# Tuning an antibody Fv against a DUF1330 protein

The target is a DUF1330 domain-containing protein from Burkholderiaceae: MSAYVVAEVEVKDRAAYESYLPIAAEALKIYGGKFIARGGVAEALEGEPAKPRVVIIEFASAEQARRWHSSPEYAPGLKMRQAAADARLLLVDGL

The starting antibody Fv is: VH: QVKLVQSGAEVKKPGASVKVSCKASGYIFDLFNIAWVRQAPGQGLEWIGEIDLEDLETNYAQKFQGRATMTADTSTSTVYMELSSLRSEDTAVYYCARATALDGVFTVWGQGTTVTVSS VL: DIQMTQSPSSLSASVGDRVTITCQASQDLLRALNWYQQKPGKAPKLLIYYASTLYSGVPSRFSGSGSGTDYTFTISSLQPEDIATYYCQQDYTKRLTFGGGTKVEIK

Predicted structure:
């Protein structure tokens, strides 16, 4: 039922990144995203390390996560984040 | 303008508790973490712990586990840090500082609150 | 907890000198290390995060480098306003720790 966005982030412009957070938070609220992991450095148990910071966001479904990511509410935040940070976002179905 | 404004200086006796406040303004309060860092006279910086203002989860340094308690009042955008069972070694300037929940990078700091513990 | 050893504890240099401060961690930080400046009676100010990324508005004479357990902070040309104590701080774990500080003075 649930789905998860796993975001790997390296912040390049801290002030710009902090300015992005209100837009990110509003878009997540509208589309029902909930943080379930963040903070600390993600430890690689095997293989190539992730980017330094990893967050996991739970959505009610993969469809809802895609709606969030492609949404007009998130679109300006997406541009701000891409300018402020290097990131990789993965969508993973839950059980 | 992003600001953290702390409560005034405190003088306490050993065994008492102290509660320091940190009022945030100029940003959306529950989007960030607030950490507490202290500095004894002539000494370095010591991290006490943090509170995530979105979910109110707390995380304390091992040394302060059981003595430090961090709480928040979202209606006044204020964080509190209470330290119990005070000793003379707790004499320090206590700072609050803001970071995102992504990492522990402190971009905004309060002015500091001097706590003196003496008999 | 991750132990941070900062060297030297103090130094004295002339205006224009290159100043180098080191920070050694008890484990690999994967560059999760930040540098702060603190002037007497003032709160710390962020200079550098993620080992080498300069915070907005910080003069370019400040730089950071390193990886693993060994990190370096450099002032390329010391200015009078750089008199301060400098701290490294790791944010590899959620239980943050600071180095002991390096007091920088002008001769």
């Amino acid at each position: 039922m649930s789905a998860y966005v796993v975001a790997e982030v390296e912040v390049k412009d801290r002030a710009a990144y902090e300015s992005y957070l209100p837009i990110a938070a509003e878009a997540l609220k509208i589309y029902g995203g909930k943080f379930i992991a963040r903070g600390g450095v993600a430890e690689a148990l095997e293989g190539e390390p992730a980017k330094p910071r990893v967050v996991i966001i739970e959505f009610a479904s993969a469809e809802q996560a895609r709606r969030w990511h492609s949404s007009p509410e998130y679109a300006p935040g997406l541009k701000m984040r891409q300018a402020a940070a290097d990131a990789r976002l993965l969508l993973v179905d839950g059980l | 303008q992003v600001k953290l404004v702390q409560s005034g200086a405190e003088v306490k006796k050993p065994g008492a508790s102290v509660k320091v406040s940190c009022k945030a303004s100029g940003y959306i309060f529950d989007l960030f973490n607030i950490a507490w860092v202290r500095q004894a006279p002539g000494q370095g910086l010591e991290w006490i712990g943090e509170i995530d203002l979105e979910d109110l989860e707390t995380n304390y340094a091992q040394k302060f586990q059981g003595r430090a308690t961090m709480t928040a009042d979202t209606s006044t955008s204020t964080v509190y840090m209470e330290l119990s069972s005070l000793r003379s070694e707790d004499t320090a300037v206590y700072y609050c500082a803001r970071a995102t929940a992504l990492d522990g990078v402190f971009t905004v700091w309060g002015q500091g609150t001097t706590v003196t513990v003496s008999s | 907890d991750i132990q941070m050893t900062q060297s030297p504890s103090s130094l004295s240099a002339s205006v224009g000198d290159r100043v180098t401060i080191t920070c050694q961690a008890s484990q690999d930080l994967l560059r999760a290390l930040n540098w702060y400046q603190q002037k007497p009676g003032k709160a710390p100010k962020l200079l550098i995060y993620y080992a080498s990324t300069l915070y907005s508005g910080v003069p370019s004479r400040f730089s950071g480098s390193g990886s693993g357990t060994d990190y370096t902070f450099t002032i390329s040309s010391l200015q009078p306003e750089d008199i301060a104590t400098y701290y490294c701080q790791q944010d590899y774990t959620k239980r943050l720790t600071f180095g002991g500080g390096t007091k920088v003075e002008i001769k």

The site includes a helical stretch bearing Arg14, Tyr17, Glu18 and Leu21, strand residues such as Glu10 and Arg53, and a loop carrying Arg38 and Val41. Binder residues are marked VH or VL, and numbering runs sequentially along each chain.

Every structure and effect here is a prediction, with no measurements behind it. Each mutant is built on, and compared with, the best design so far: the template.

## VL Y49Q

Once VL Y49Q is made, the binder is predicted to grip the target more tightly than the template does. This framework tyrosine rests against target Val11 and Arg14 and hydrogen-bonds to the backbone of Lys12 and Arg14. Glutamine still touches and bonds to Arg14, and finds the Val11 backbone. A slim, flexible amide may suit these polar groups better than a ring. The mutant becomes the template.

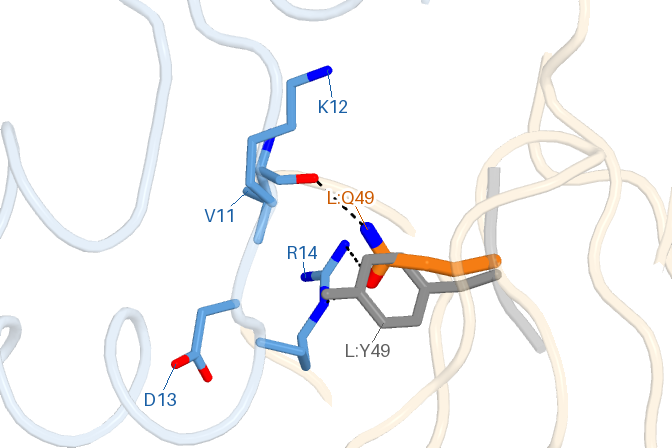
VL Y49Q, with the old side chain in gray, the new in orange, and target Val11 through Arg14 in blue. Throughout, dashed lines are the polar contacts of just the one model drawn; a bond that most other predictions lack is treated as absent in the text.

## VH R98K/T100N/D103E and VL K94Y

This mutant's affinity is estimated to be far below the template's. In the template, VH Arg98 and Asp103 form salt bridges with target Glu18 and Arg14, VH Thr100 lies against the helix, and VL Lys94 bonds to the target's Arg38 backbone. The mutant cannot be placed reliably, so the cause is unclear, but conserving the VH charges is not enough here.

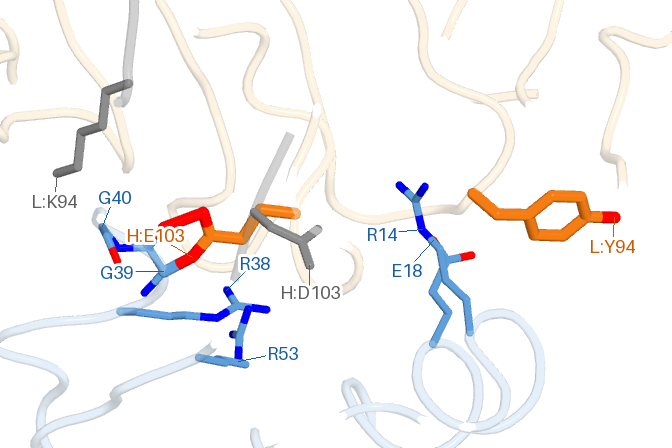
VH D103E and VL K94Y near target Arg14, Arg38, Gly39 and Arg53.

## VL L30R

The prediction for VL L30R is a probable wash. Leucine in CDR-L1 leans on target Val41, whereas arginine only grazes Val41 and Pro49. That hydrophobic contact seems to matter little, and the template stays.

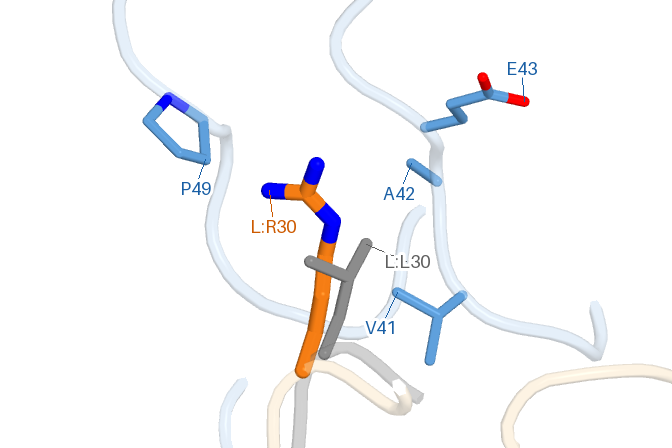
VL L30R beside target Val41 and Pro49.

## VH D52V/A101L/D103S/T107Y

With these changes, the binder is expected to hold on far more loosely. They remove the VH aspartates that pair with target Arg38 and Arg14, and add bulk where VH Ala101 meets Arg38 and VH Thr107 bonds to Glu18. Lost charge pairing and crowding are both plausible, but no dependable bound structure emerges to tell them apart.

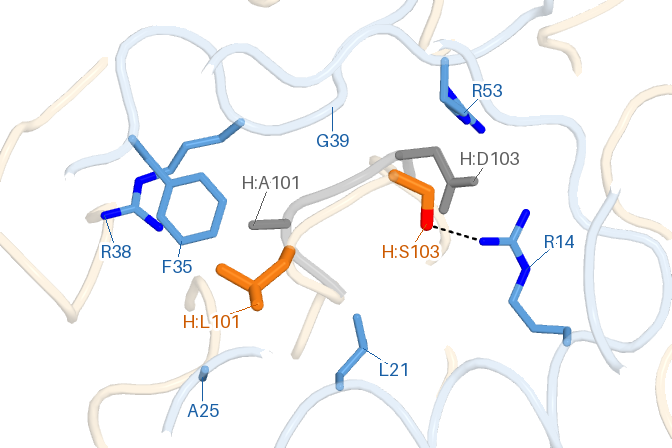
VH A101L/D103S with target Arg14, Leu21, Arg38 and Arg53.

## VL Y55P/S56T/Y92L

Estimated affinity is much lower than the template's. VL Pro55 gives up the tyrosine's contact with target Arg14. VL Leu92 still touches target Val41 but loses the backbone hydrogen bond to it, and several other contacts fade. VL Thr56 now meets target Asp13 and VL Thr53 bonds to Glu10, apparently too little compensation.

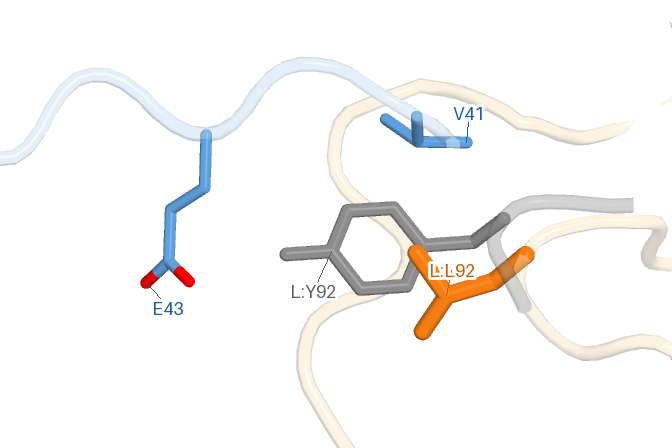
VL Y92L beside target Val41 and Glu43.

## VH E54K/T100S and VL Y50N

This set is computed to be a probable impairment. The charge reversal at VH 54 ends a salt bridge with target Arg38. VH Ser100, lacking threonine's methyl, only brushes target Glu18 and Leu21. VL Asn50 keeps target Pro52 but loses Glu10, and VL Gln49 drops its bond to Val11. Any of these losses could contribute.

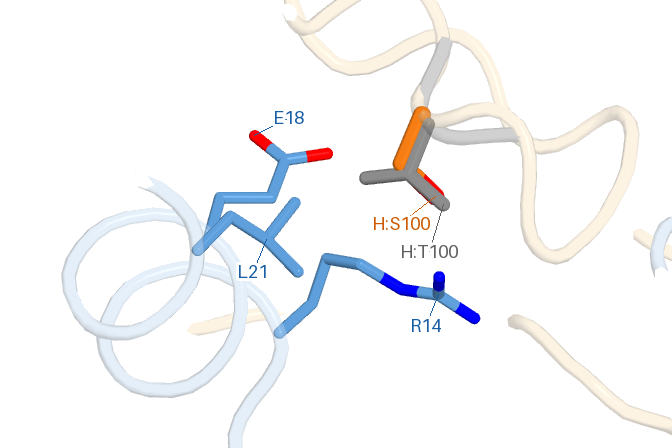
VH T100S near target Arg14, Glu18 and Leu21.

## VH V105S

After VH V105S, the modelled grip is far looser than the template's. This CDR-H3 valine sits against target Arg14. Serine hydrogen-bonds to that residue instead, while VH Thr100 and Thr107 lose their packing against target Glu18, and VH Leu31 leaves Ala25. Arginine has a greasy stem as well as a charged tip, and nonpolar contact with it may help seat the binder along the helix.

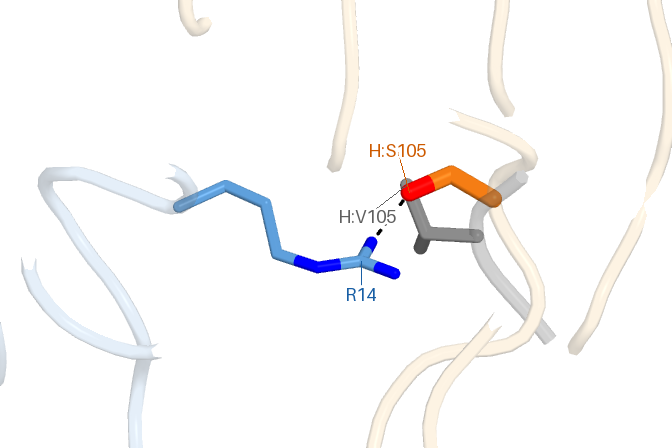
VH V105S beside target Arg14.

## VH I28T/A101S and VL Q49Y/T53S

This mutant's affinity is estimated to be lower than the template's. VH Ser101 adds hydrogen bonds to target Arg38 and Gly39, but the smaller VH Thr28 and VL Ser53 draw back from Pro22 and Lys12, respectively. VL Tyr49 resumes its original contacts. Undoing the earlier gain there probably explains part of the decline.

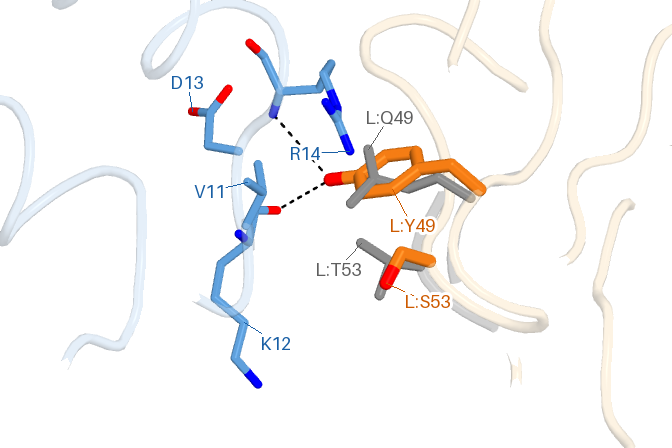
VL Q49Y/T53S alongside target Val11 through Arg14.

## VH F32Y/A101E/L102K

The prediction here is a probable impairment, and a large one. VH Glu101 gains a salt bridge with target Arg38, but VH Asp52 loses its own. VH Lys102 leaves the leucine's place against target Tyr17 and Arg53 for Arg38 and Gly39. VH Tyr32 merely skims target Glu18 and Leu21, where phenylalanine fits closely. Lost hydrophobic packing may outweigh the new polar contacts.

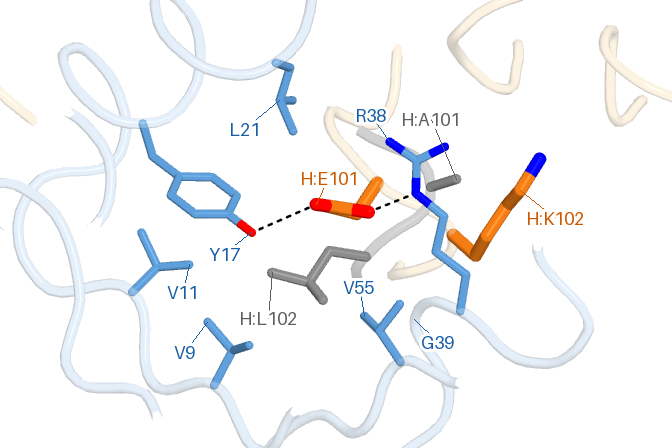
VH A101E/L102K among target Tyr17, Leu21, Arg38 and Gly39.

## VH E54H/R98G/T100L/A101S

Once these changes are made, the binder is predicted to grip much more weakly. VH His54 touches target Phe35 and Arg38 without the old salt bridge, and VH Gly98 cannot pair with Glu18. VH Leu100 keeps only target Glu18, while VH Ser101 shifts from Arg38 to Arg14. The unchanged VH Phe32 also loses the helix, suggesting a broadly disturbed fit.

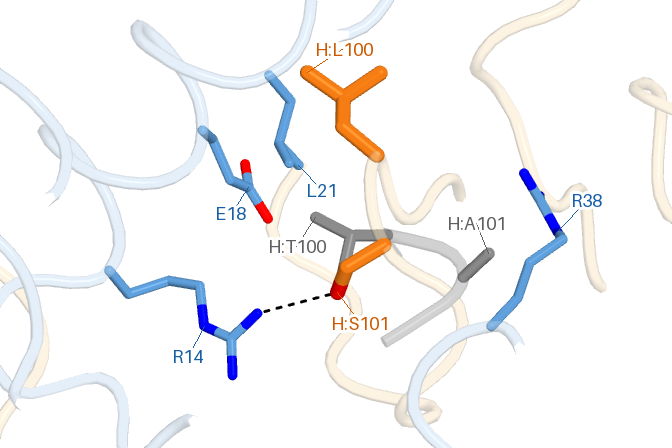
VH T100L/A101S with target Arg14, Glu18, Leu21 and Arg38.

## VH L102Q

The VH L102Q mutant's estimated affinity falls far below the template's. Leucine nestles against target Tyr17 and Arg53. Glutamine hydrogen-bonds to both and reaches Val55, so the contacts alone do not explain the drop. A likely reason is that an amide sheds water to enter this largely hydrophobic spot, a cost its new bonds fail to repay.

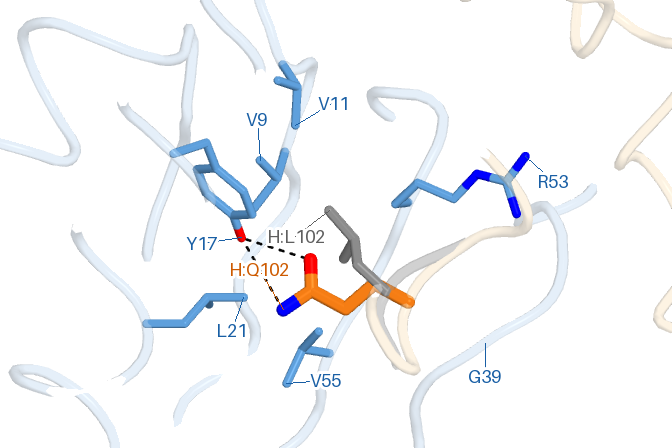
VH L102Q among target Val9, Tyr17, Arg53 and Val55.

## VH L102Y/V105W/T107H and VL Y55Q

A large impairment is the probable result, as modelled. Bulky rings replace the CDR-H3 side chains that fit against target Tyr17, Arg14 and Glu18, while VL 55 loses its ring beside Arg14. Overcrowding is a reasonable guess, though the mutant's placement is too uncertain to show new contacts.

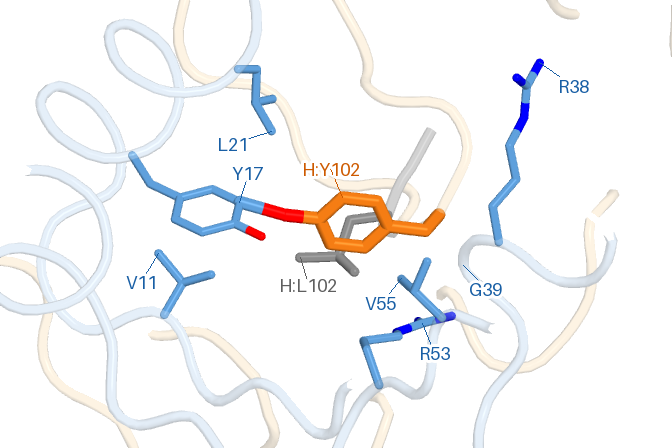
VH L102Y with target Tyr17, Leu21, Arg53 and Val55.

## VH A101K and VL L30R/T53Y

With these changes, the binder is expected to grip more tightly than the template. VL Tyr53 extends the threonine's contact with target Lys12 across Glu10 and Val11, and hydrogen-bonds to Glu10. VL Arg30, a wash on its own earlier, now touches target Pro49 and bonds to the backbone of Ala42 and Ala50. VH Lys101 keeps the alanine's contact with target Arg38 despite their like charges, and VH Leu102 gains Val9. No single change can take the credit, and all enter the template.

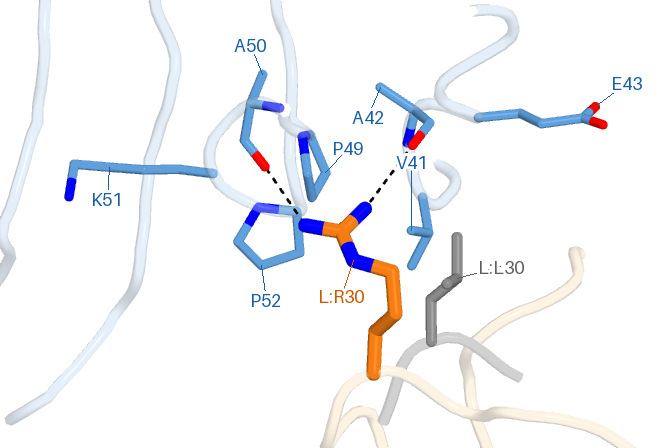
VL L30R near target Ala42, Pro49 and Ala50.

## VH I28T/D30E/L53P and VL T93I

This mutant's affinity is estimated to be higher than the template's. VL Ile93 adds hydrophobic contact with target Val41, where threonine has no lasting partner. The changed VH positions make little or no target contact before or after. Meanwhile VH Glu54 loses its salt bridge with target Arg38, and VL Arg30 its bond to Ala42. The isoleucine may help, but contacts only partly explain the gain. The whole set is carried forward.

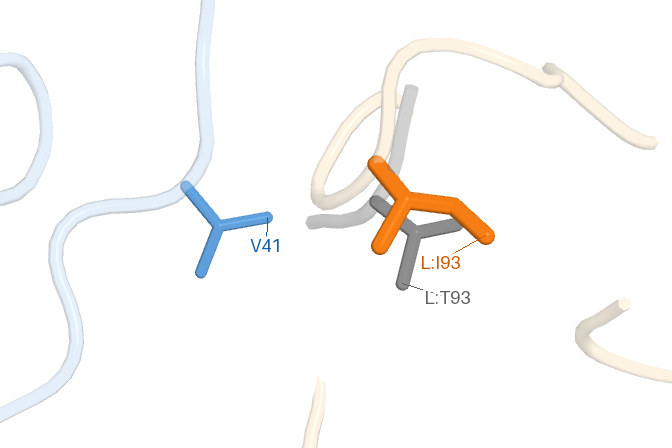
VL T93I beside target Val41.

## VH D52T/D103G and VL Y53H

The prediction for this set is a probable, large impairment. VH Asp52 by now only grazes target Arg38, but VH Asp103 forms salt bridges with Arg14 and Arg53, which glycine cannot supply. Histidine also replaces the VL tyrosine covering target Glu10 through Lys12. Losing VH Asp103 is a natural suspect, though there is no trustworthy bound structure to confirm it.

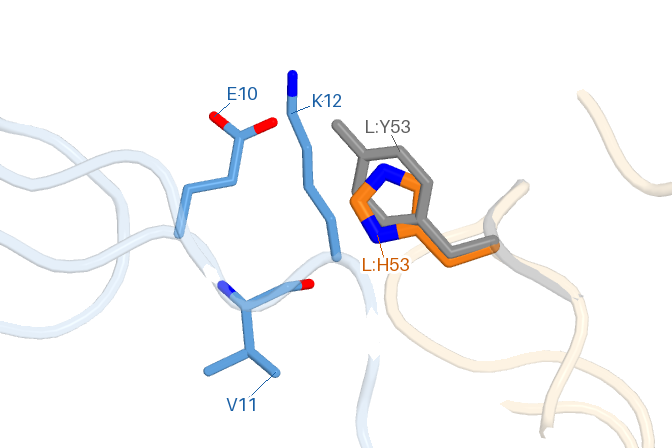
VL Y53H, overlaid on the template's pose, with target Glu10, Val11 and Lys12.

## What this target wants

The best design carries VH I28T/D30E/L53P/A101K and VL L30R/Y49Q/T53Y/T93I, and is predicted to bind far better than the start: VH: QVKLVQSGAEVKKPGASVKVSCKASGYTFELFNIAWVRQAPGQGLEWIGEIDPEDLETNYAQKFQGRATMTADTSTSTVYMELSSLRSEDTAVYYCARATKLDGVFTVWGQGTTVTVSS VL: DIQMTQSPSSLSASVGDRVTITCQASQDLRRALNWYQQKPGKAPKLLIQYASYLYSGVPSRFSGSGSGTDYTFTISSLQPEDIATYYCQQDYIKRLTFGGGTKVEIK

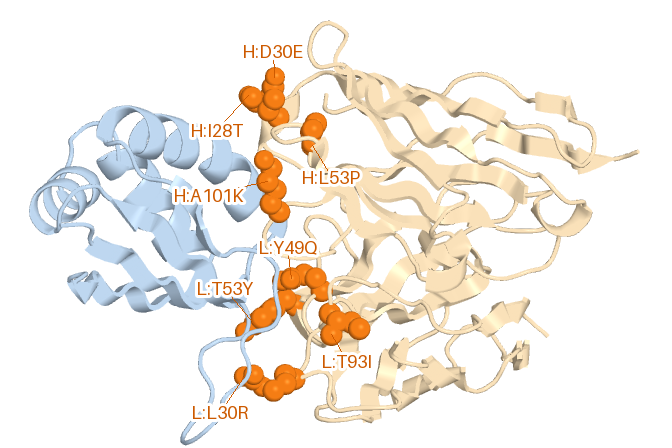
The final complex, with the target pale blue, the binder pale orange and side chains that differ from the start as orange spheres.

The predictions favor a CDR-H3 with modest-sized nonpolar side chains: VH Leu102 against target Val9, Tyr17 and Arg53, and VH Val105 against Arg14. Around them, they favor keeping VH Asp103 paired with target Arg14 and Arg53, VH Arg98 paired with Glu18, and VH Phe32, Thr100 and Thr107 along the helix, although that evidence comes from combined changes.

The predicted gains add contacts mostly through VL. Gln49 helps on its own, while VL Tyr53 over target Glu10, VL Arg30 by the Ala50 backbone and VL Ile93 on Val41 each arrive as part of a favorable set. Salt bridges to target Arg38 appear dispensable.

The predictions argue against removing the central charges, loading CDR-H3 with large rings, or making VH 102 or 105 polar, even when that adds hydrogen bonds.